# Antibody Fv variants against a Rhizobiaceae MazG family protein

The target was a MazG nucleotide pyrophosphohydrolase family protein from Rhizobiaceae: MSTISLRDLAAPECEALLEKLALTLERNADWAATEGDDELEALMRVVGSGILSVAHDLAAADIFLVEDVAARAVSLITTFHVKYPHYPIGPNLH

The starting Fv, with VH and VL each numbered sequentially: VH: QITLKESGPTLVKPTQTLTLTCTVSGFSVSTRFVHWIRQPPGKALEWLGVIFSTGHASYNAAFMSRLTITKDNSKNQVVLTMNNMDPVDTATYYCARLDGYPSDSFYWGQGTLVTVSS VL: DIQMTQSPSSLSASVGDRVTITCKASQDIDGFLAWYQQKPGKAPKLLIYDASNRATGVPDRFSGSGYGTDFTFTISSLQPEDIATYFCQQDDFVPWTFGQGTKLEIK

This is the structural model for those sequences.
Amino acid sequence: MSTISLRDLAAPECEALLEKLALTLERNADWAATEGDDELEALMRVVGSGILSVAHDLAAADIFLVEDVAARAVSLITTFHVKYPHYPIGPNLH
Amino acid sequence: QITLKESGPTLVKPTQTLTLTCTVSGFSVSTRFVHWIRQPPGKALEWLGVIFSTGHASYNAAFMSRLTITKDNSKNQVVLTMNNMDPVDTATYYCARLDGYPSDSFYWGQGTLVTVSS
Amino acid sequence: DIQMTQSPSSLSASVGDRVTITCKASQDIDGFLAWYQQKPGKAPKLLIYDASNRATGVPDRFSGSGYGTDFTFTISSLQPEDIATYFCQQDDFVPWTFGQGTKLEIK
């Protein structure tokens, strides 16, 4: 399945994708907590909260910043899945 | 012990505004998400929206024009406000924590039936 | 929005039978699918999360499988207390959406 660039999305679609990334980070943080991985848990929650705090406004403002924030989220999700490969991976965002 | 409890009116007239309060115990709404879901009698569940730990809310587009979800972290409460109620909005309304620890059961309130009729 | 289609809409089976319910998503949701049991007048009870993981306290006769768009829920040996409506939910993209349910009866 091909990856769609954020710059090709309307503002509501971009906001929805950022919210999905944040939800994925929170879900992975919950799993990290069950593994006792406090540092990765905290990092994923901080990044997820950061995305949620700006999702509405960021999607409307600066696509390059939005893409950078999304890339950092995907990198962190990838790091999580390397460490916990048996946990489900979100679609096309890593 | 984690609990969520919905409170508010059980009968609302058409065009009136519904306000429901979800009172949460056993976790903080500043660190977890709270969802609102409703179930019309005999029908499938409908997801209304979520308020995130940050205070940002996301809504189902079908209800977005008349729905507001807010919270008060100090009272550990989440508030649903739905304007311009119609008889088709008659449903059991639930608040729920559906994001937490994945090895635990998700936590649902007992639900409150809201009837919209003259 | 992601549509969740369950099959069958109702099912009648005997105690001890193996029961299978399917759920199809209108687009790829990876493994972000939950199965719930709901008895009349009660809130939904989570049985399976992330497609295949049993929630705490759920008997091992309940299981789930699938990935992508096609998901299966199984009760390996039906018990009398399993009379309920069962439904799936995707939690990959908002709005989170639910299947219309499968009403399970004992014959």
């Amino acid at each position: 399945m091909s990856t769609i660039s954020l710059r090709d999305l309307a503002a509501p679609e971009c906001e929805a994708l950022l919210e999905k990334l944040a939800l994925t980070l929170e879900r992975n943080a919950d799993w990290a907590a069950t593994e006792g991985d406090d540092e990765l848990e905290a990092l994923m929650r901080v990044v997820g909260s950061g995305i949620l705090s700006v999702a509405h406004d960021l999607a409307a403002a600066d696509i390059f910043l939005v893409e950078d924030v999304a890339a950092r989220a995907v990198s962190l999700i990838t790091t999580f899945h390397v460490k916990y490969p048996h946990y489900p991976i979100g679609p096309n965002l890593h | 012990q984690i609990t969520l409890k919905e409170s508010g009116p059980t009968l609302v007239k058409p065009t009136q505004t519904l306000t429901l309060t979800c009172t949460v115990s056993g976790f903080s709404v500043s660190t977890r998400f709270v969802h609102w879901i409703r179930q019309p009698p005999g029908k499938a569940l409908e997801w209304l929206g979520v308020i995130f730990s940050t205070g940002h809310a996301s809504y189902n587009a079908a209800f977005m024009s008349r729905l507001t979800i807010t919270k008060d972290n100090s009272k550990n409460q989440v508030v649903l406000t739905m304007n311009n109620m119609d008889p088709v909005d008659t449903a059991t309304y639930y608040c729920a924590r559906l994001d937490g620890y994945p090895s635990d059961s998700f936590y649902w309130g007992q639900g409150t039936l809201v009837t919209v009729s003259s | 929005d992601i549509q969740m289609t369950q099959s069958p809409s109702s099912l009648s089976a005997s105690v001890g039978d193996r029961v299978t319910i399917t759920c199809k998503a209108s687009q790829d949701i990876d493994g972000f699918l939950a199965w719930y049991q709901q008895k009349p007048g009660k809130a939904p009870k989570l049985l399976i999360y992330d497609a295949s993981n049993r929630a705490t306290g759920v008997p091992d006769r309940f299981s789930g499988s699938g990935y992508g768009t096609d998901f299966t829920f199984t009760i390996s040996s039906l018990q009398p207390e399993d009379i309920a409506t069962y439904f799936c939910q995707q939690d990959d993209f908002v709005p989170w959406t639910f299947g219309q349910g499968t009403k399970l009866e004992i014959k």

All structures and effects below were computed, and none was confirmed by experiment.

## Step 1: VH S53E

VH S53E appeared detrimental to predicted binding. Ser53, in CDR-H2, had no consistent target contact, and the glutamate variant could not be placed reliably, so the contacts offered no explanation. The starting design remained the current lead.

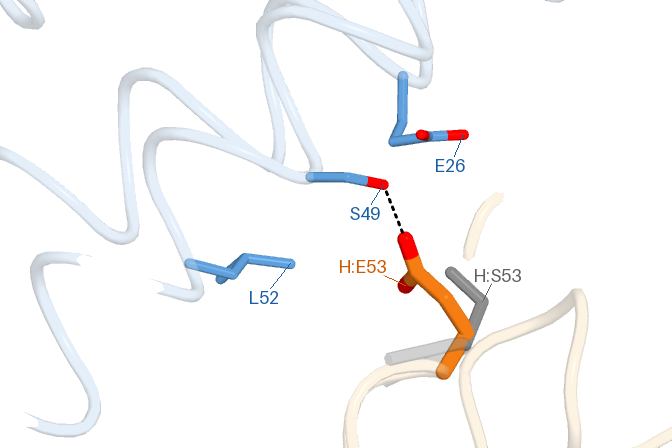
VH S53E near target Glu26, Ser49 and Leu52, with the old side chain gray, the new one orange and target residues blue. Each close-up shows one of several predicted models, with close polar atoms joined by dashes; the description keeps to bonds found in a majority of the models.

## Step 2: VH Y101V

With VH Y101V in place, the Fv was predicted to bind about as before. Tyr101 in CDR-H3 had rested against target Thr34; valine kept that contact and also touched target Asp30. The aromatic ring seemed dispensable, but the change was not kept.

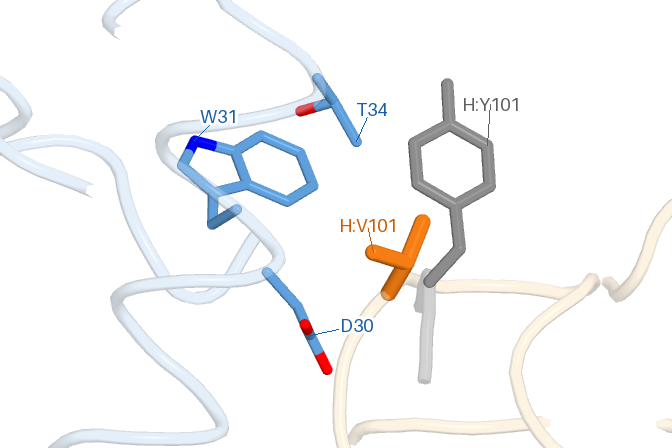
VH Y101V with target Asp30, Trp31 and Thr34.

## Step 3: VL D92S

The change was VL D92S, and the predicted hold on the target was far looser. Asp92 in CDR-L3 had formed a salt bridge with target Lys20, which neutral serine cannot do. That was a plausible cause, though the variant gave no dependable structure to check. Asp92 stayed.

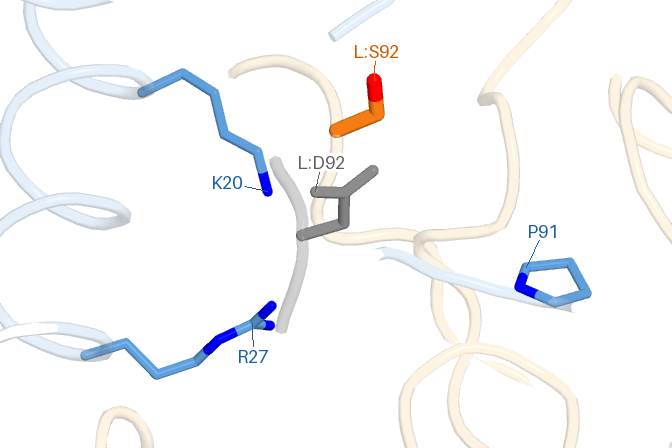
VL D92S with target Lys20, Arg27 and Pro91.

## Step 4: VH F52L

VH F52L looked harmful to modelled binding and was dropped. Phe52 in CDR-H2 had lain against target Leu23 and Leu52. Leucine is also hydrophobic but may have been too small to cover that patch; its placement was too uncertain to tell.

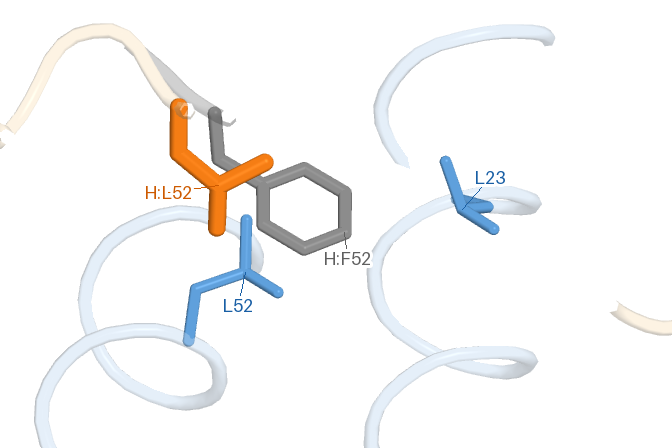
VH F52L laid onto the earlier design's pose, with target Leu23 and Leu52.

## Step 5: VH D99S

Once VH D99S was made, the Fv was predicted to bind more tightly. Asp99 in CDR-H3 had only grazed target Asp30, whereas serine hydrogen-bonded to it and leaned on target Arg27. Replacing a carboxylate with a hydroxyl probably relieved repulsion between the two acids.

Elsewhere, VH Arg32 gained a salt bridge to target Glu41 and VH Phe33 a backbone hydrogen bond to target Glu26, while VL Asp91 lost its backbone hydrogen bond to target Arg27. This variant became the current lead.

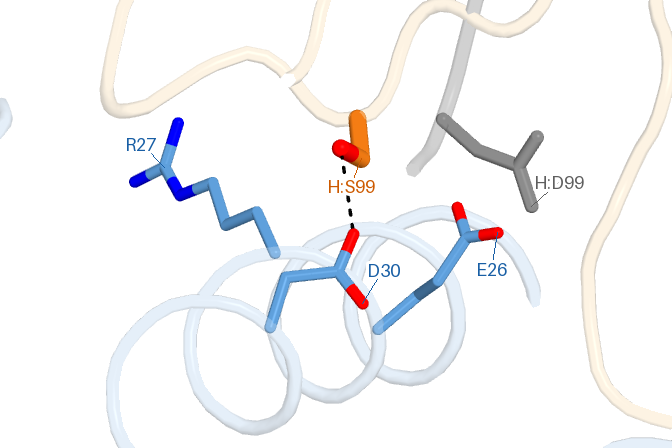
VH D99S with target Glu26, Arg27 and Asp30.

## Step 6: VH S99K

For VH S99K, the computed effect was a much looser hold. Lysine gave up the hydrogen bond to target Asp30 and put a positive charge beside target Arg27, and VH Arg32 lost its bridge to target Glu41. With both an acid and a base nearby, the site seemed to suit a small neutral residue better than either charge. Ser99 stayed.

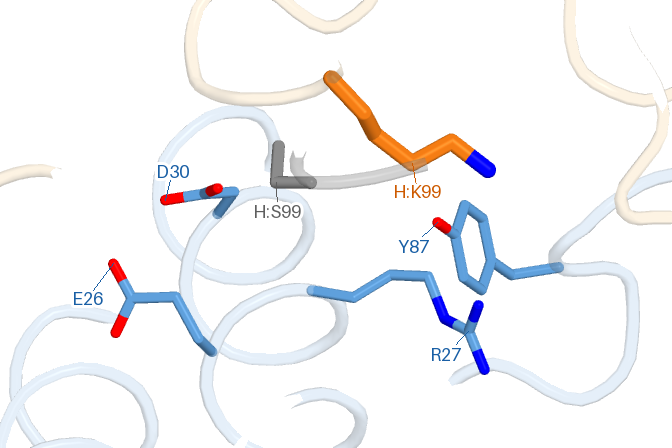
VH S99K with target Glu26, Arg27, Asp30 and Tyr87.

## Step 7: VH S53D

VH S53D appeared beneficial to predicted binding and joined the current lead. Serine had only brushed target Ser49, while aspartate formed a hydrogen bond with it. Glutamate carries the same charge yet had fared worse, so aspartate's shorter reach may have mattered, although the two were tried in different backgrounds.

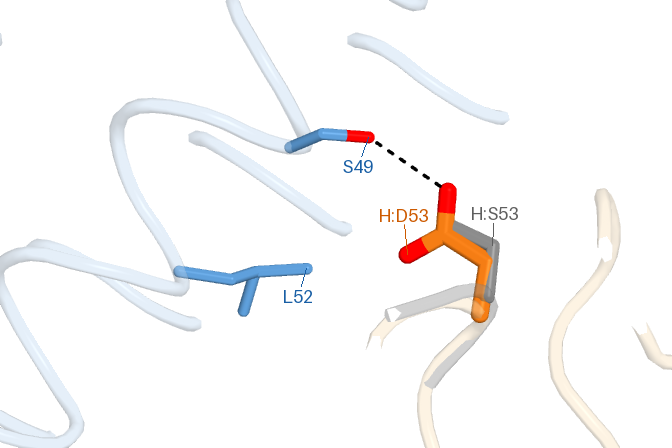
VH S53D with target Ser49 and Leu52.

## Step 8: VL V94I

With VL V94I, the Fv was expected to bind more tightly, and the change was carried forward. Valine and isoleucine at this CDR-L3 position both made only glancing contact with target Glu19 and Leu23. The extra carbon may have filled a little space, but the contacts did not explain the gain.

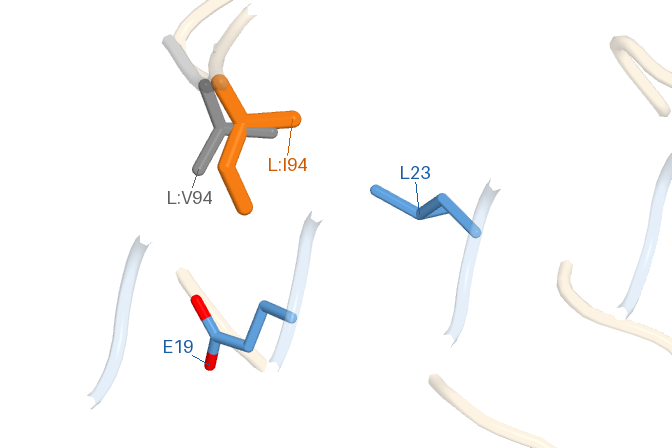
VL V94I with target Glu19 and Leu23.

## Step 9: VL G31A

The change was VL G31A, and the modelled hold was neither tighter nor looser. Neither residue made lasting contact with the target from this spot in CDR-L1, so the added methyl presumably had nothing to engage. Gly31 was retained.

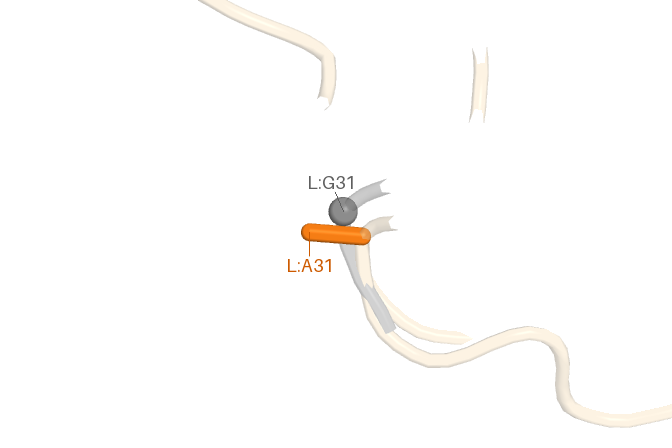
VL G31A, with no target residue close enough to draw.

## Step 10: VH Y101D

VH Y101D seemed inconsequential for predicted binding and was not kept. In the current lead, Tyr101 lay against target Arg27 and Trp31; aspartate scarcely reached the tryptophan. VL Asp91 lost a salt bridge to target Arg27, but VH Gly100 gained a backbone hydrogen bond to target Trp31, which perhaps compensated.

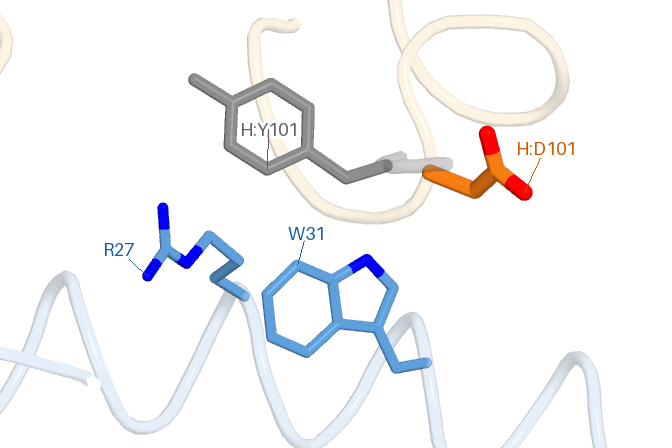
VH Y101D with target Arg27 and Trp31.

## Step 11: VL D92S

When VL D92S was repeated on the current lead, the Fv was predicted to bind far more loosely. The salt bridge to target Lys20 became a hydrogen bond, and packing was lost between VH Tyr101 and target Trp31 and between VL Trp96 and target Leu23. Together with step 3, this suggested that polarity alone could not replace the negative charge. Asp92 stayed.

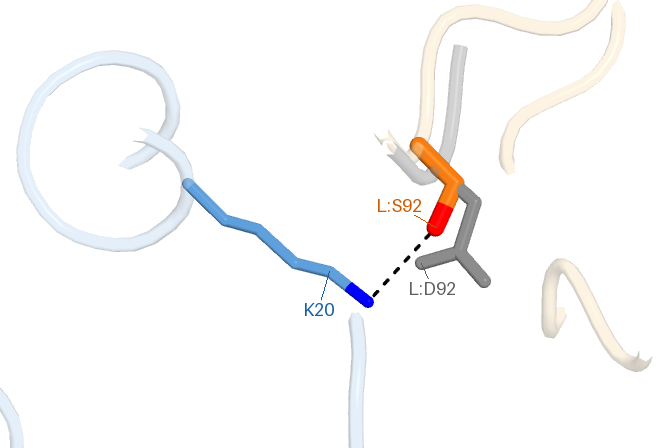
VL D92S with target Lys20.

## Step 12: VL F93Y

For VL F93Y, the computed hold was essentially unchanged. Both rings sat against target Ala16, Leu17 and Lys20 from CDR-L3, and the added hydroxyl apparently found no useful partner. The current lead kept Phe93.

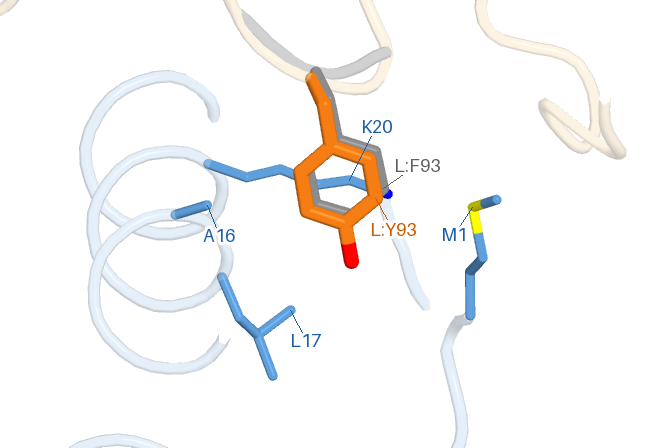
VL F93Y with target Met1, Ala16, Leu17 and Lys20.

## Step 13: VH R32W

VH R32W appeared detrimental to modelled binding and was set aside. Arg32 in CDR-H1 had formed salt bridges with target Asp30 and Glu41, despite lying near target Arg45. Tryptophan removed that like-charge pairing and packed against target Glu26, Asp30 and Arg45, but this seemingly did not repay the lost bridges.

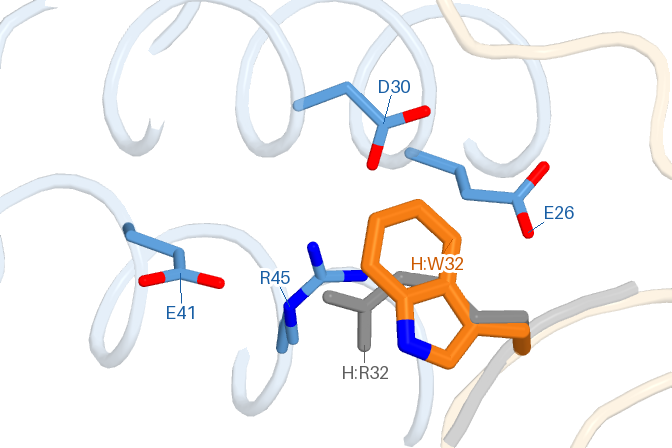
VH R32W with target Glu26, Asp30, Glu41 and Arg45.

## Step 14: VH R97Y

Carrying VH R97Y, the Fv was expected to bind much as before. The salt bridge from Arg97 in CDR-H3 to target Asp30 gave way to a tyrosine hydrogen bond. Across the interface, VL Phe32 and Ile94 gained packing, while VL Asp50 lost contact with target Pro88. A neutral hydrogen-bonding partner seemed adequate here, though Arg97 was retained.

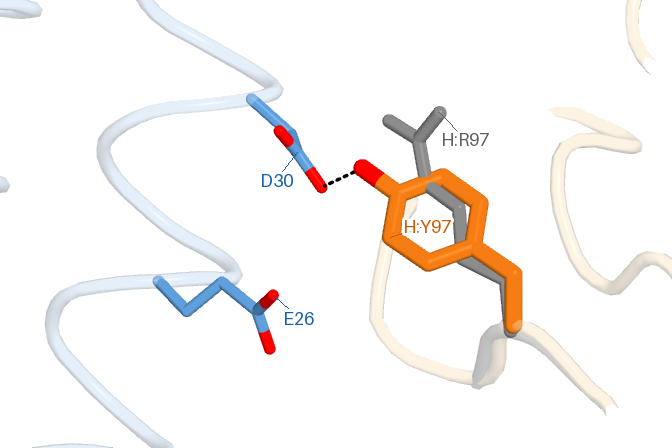
VH R97Y with target Glu26 and Asp30.

## Step 15: VH S58K

The change was VH S58K, and the predicted hold was looser. Ser58 in CDR-H2 had hydrogen-bonded to target Glu19, and lysine formed salt bridges with target Glu15 and Glu19. However, the Fv shifted, and VH Arg32 lost its bridges to target Asp30 and Glu41. The local gain probably cost more elsewhere than it was worth, and Ser58 stayed.

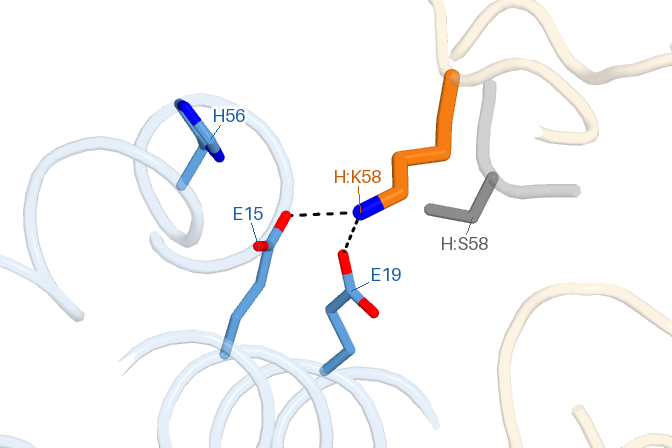
VH S58K with target Glu15, Glu19 and His56.

## Step 16: VH F52R

VH F52R looked severely damaging to predicted binding and was discarded. In the current lead, Phe52 nestled among target Glu19, Leu23, Leu52 and His56. A charged group would likely sit poorly against those leucines, but no trustworthy arrangement emerged for the arginine variant.

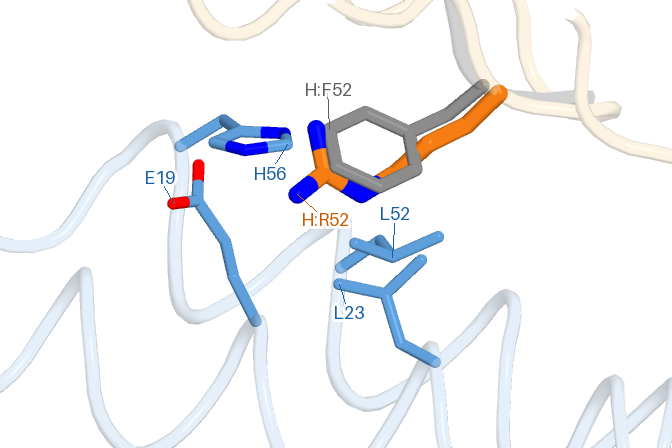
VH F52R laid onto the earlier design's pose, with target Glu19, Leu23, Leu52 and His56.

## Step 17: VH F52L

With VH F52L made on the current lead, the Fv was predicted to bind far more loosely. Leucine still touched target Leu52 but traded the ring's other partners for target Ser49 and Ser53. VH Thr54 lost its packing, and VH Phe33 its backbone hydrogen bond to target Glu26. The broad ring seemed to help seat its neighbors, and Phe52 stayed.

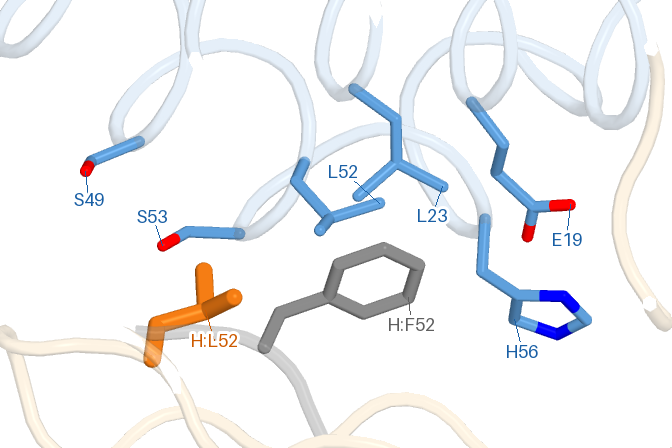
VH F52L with target Glu19, Leu23, Ser49, Leu52, Ser53 and His56.

## The top-ranked design

The best variant was the one from step 8, combining VH D99S, VH S53D and VL V94I. Its predicted binding was far better than the starting design's, and its interface was modelled with confidence.

Its sequence: VH: QITLKESGPTLVKPTQTLTLTCTVSGFSVSTRFVHWIRQPPGKALEWLGVIFDTGHASYNAAFMSRLTITKDNSKNQVVLTMNNMDPVDTATYYCARLSGYPSDSFYWGQGTLVTVSS VL: DIQMTQSPSSLSASVGDRVTITCKASQDIDGFLAWYQQKPGKAPKLLIYDASNRATGVPDRFSGSGYGTDFTFTISSLQPEDIATYFCQQDDFIPWTFGQGTKLEIK

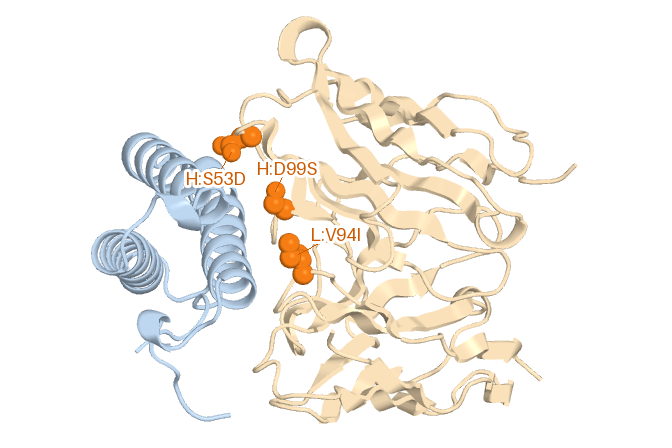
The whole final complex, with the target pale blue, the Fv pale orange and side chains that differ from the start as orange spheres.

## What the predictions favored

Three side chains appeared to carry the interface on this largely helical site: an aromatic ring at VH 52 against target Leu23 and Leu52, an acid at VL 92 facing target Lys20, and arginine at VH 32 bridging target Asp30 and Glu41.

Around them, the predictions favored short hydrogen-bonding residues: VH Ser99 for target Asp30, VH Asp53 for target Ser49 and VH Ser58 for target Glu19. Isoleucine was preferred to valine at VL 94. VH 97, VH 101, VL 31 and VL 93 tolerated the changes tried, without benefit.

The predictions argued against replacing the VH 52 ring with leucine or arginine, removing the charge at VL 92 or VH 32, and putting long charged side chains at VH 53, 58 or 99, even where a new salt bridge could form.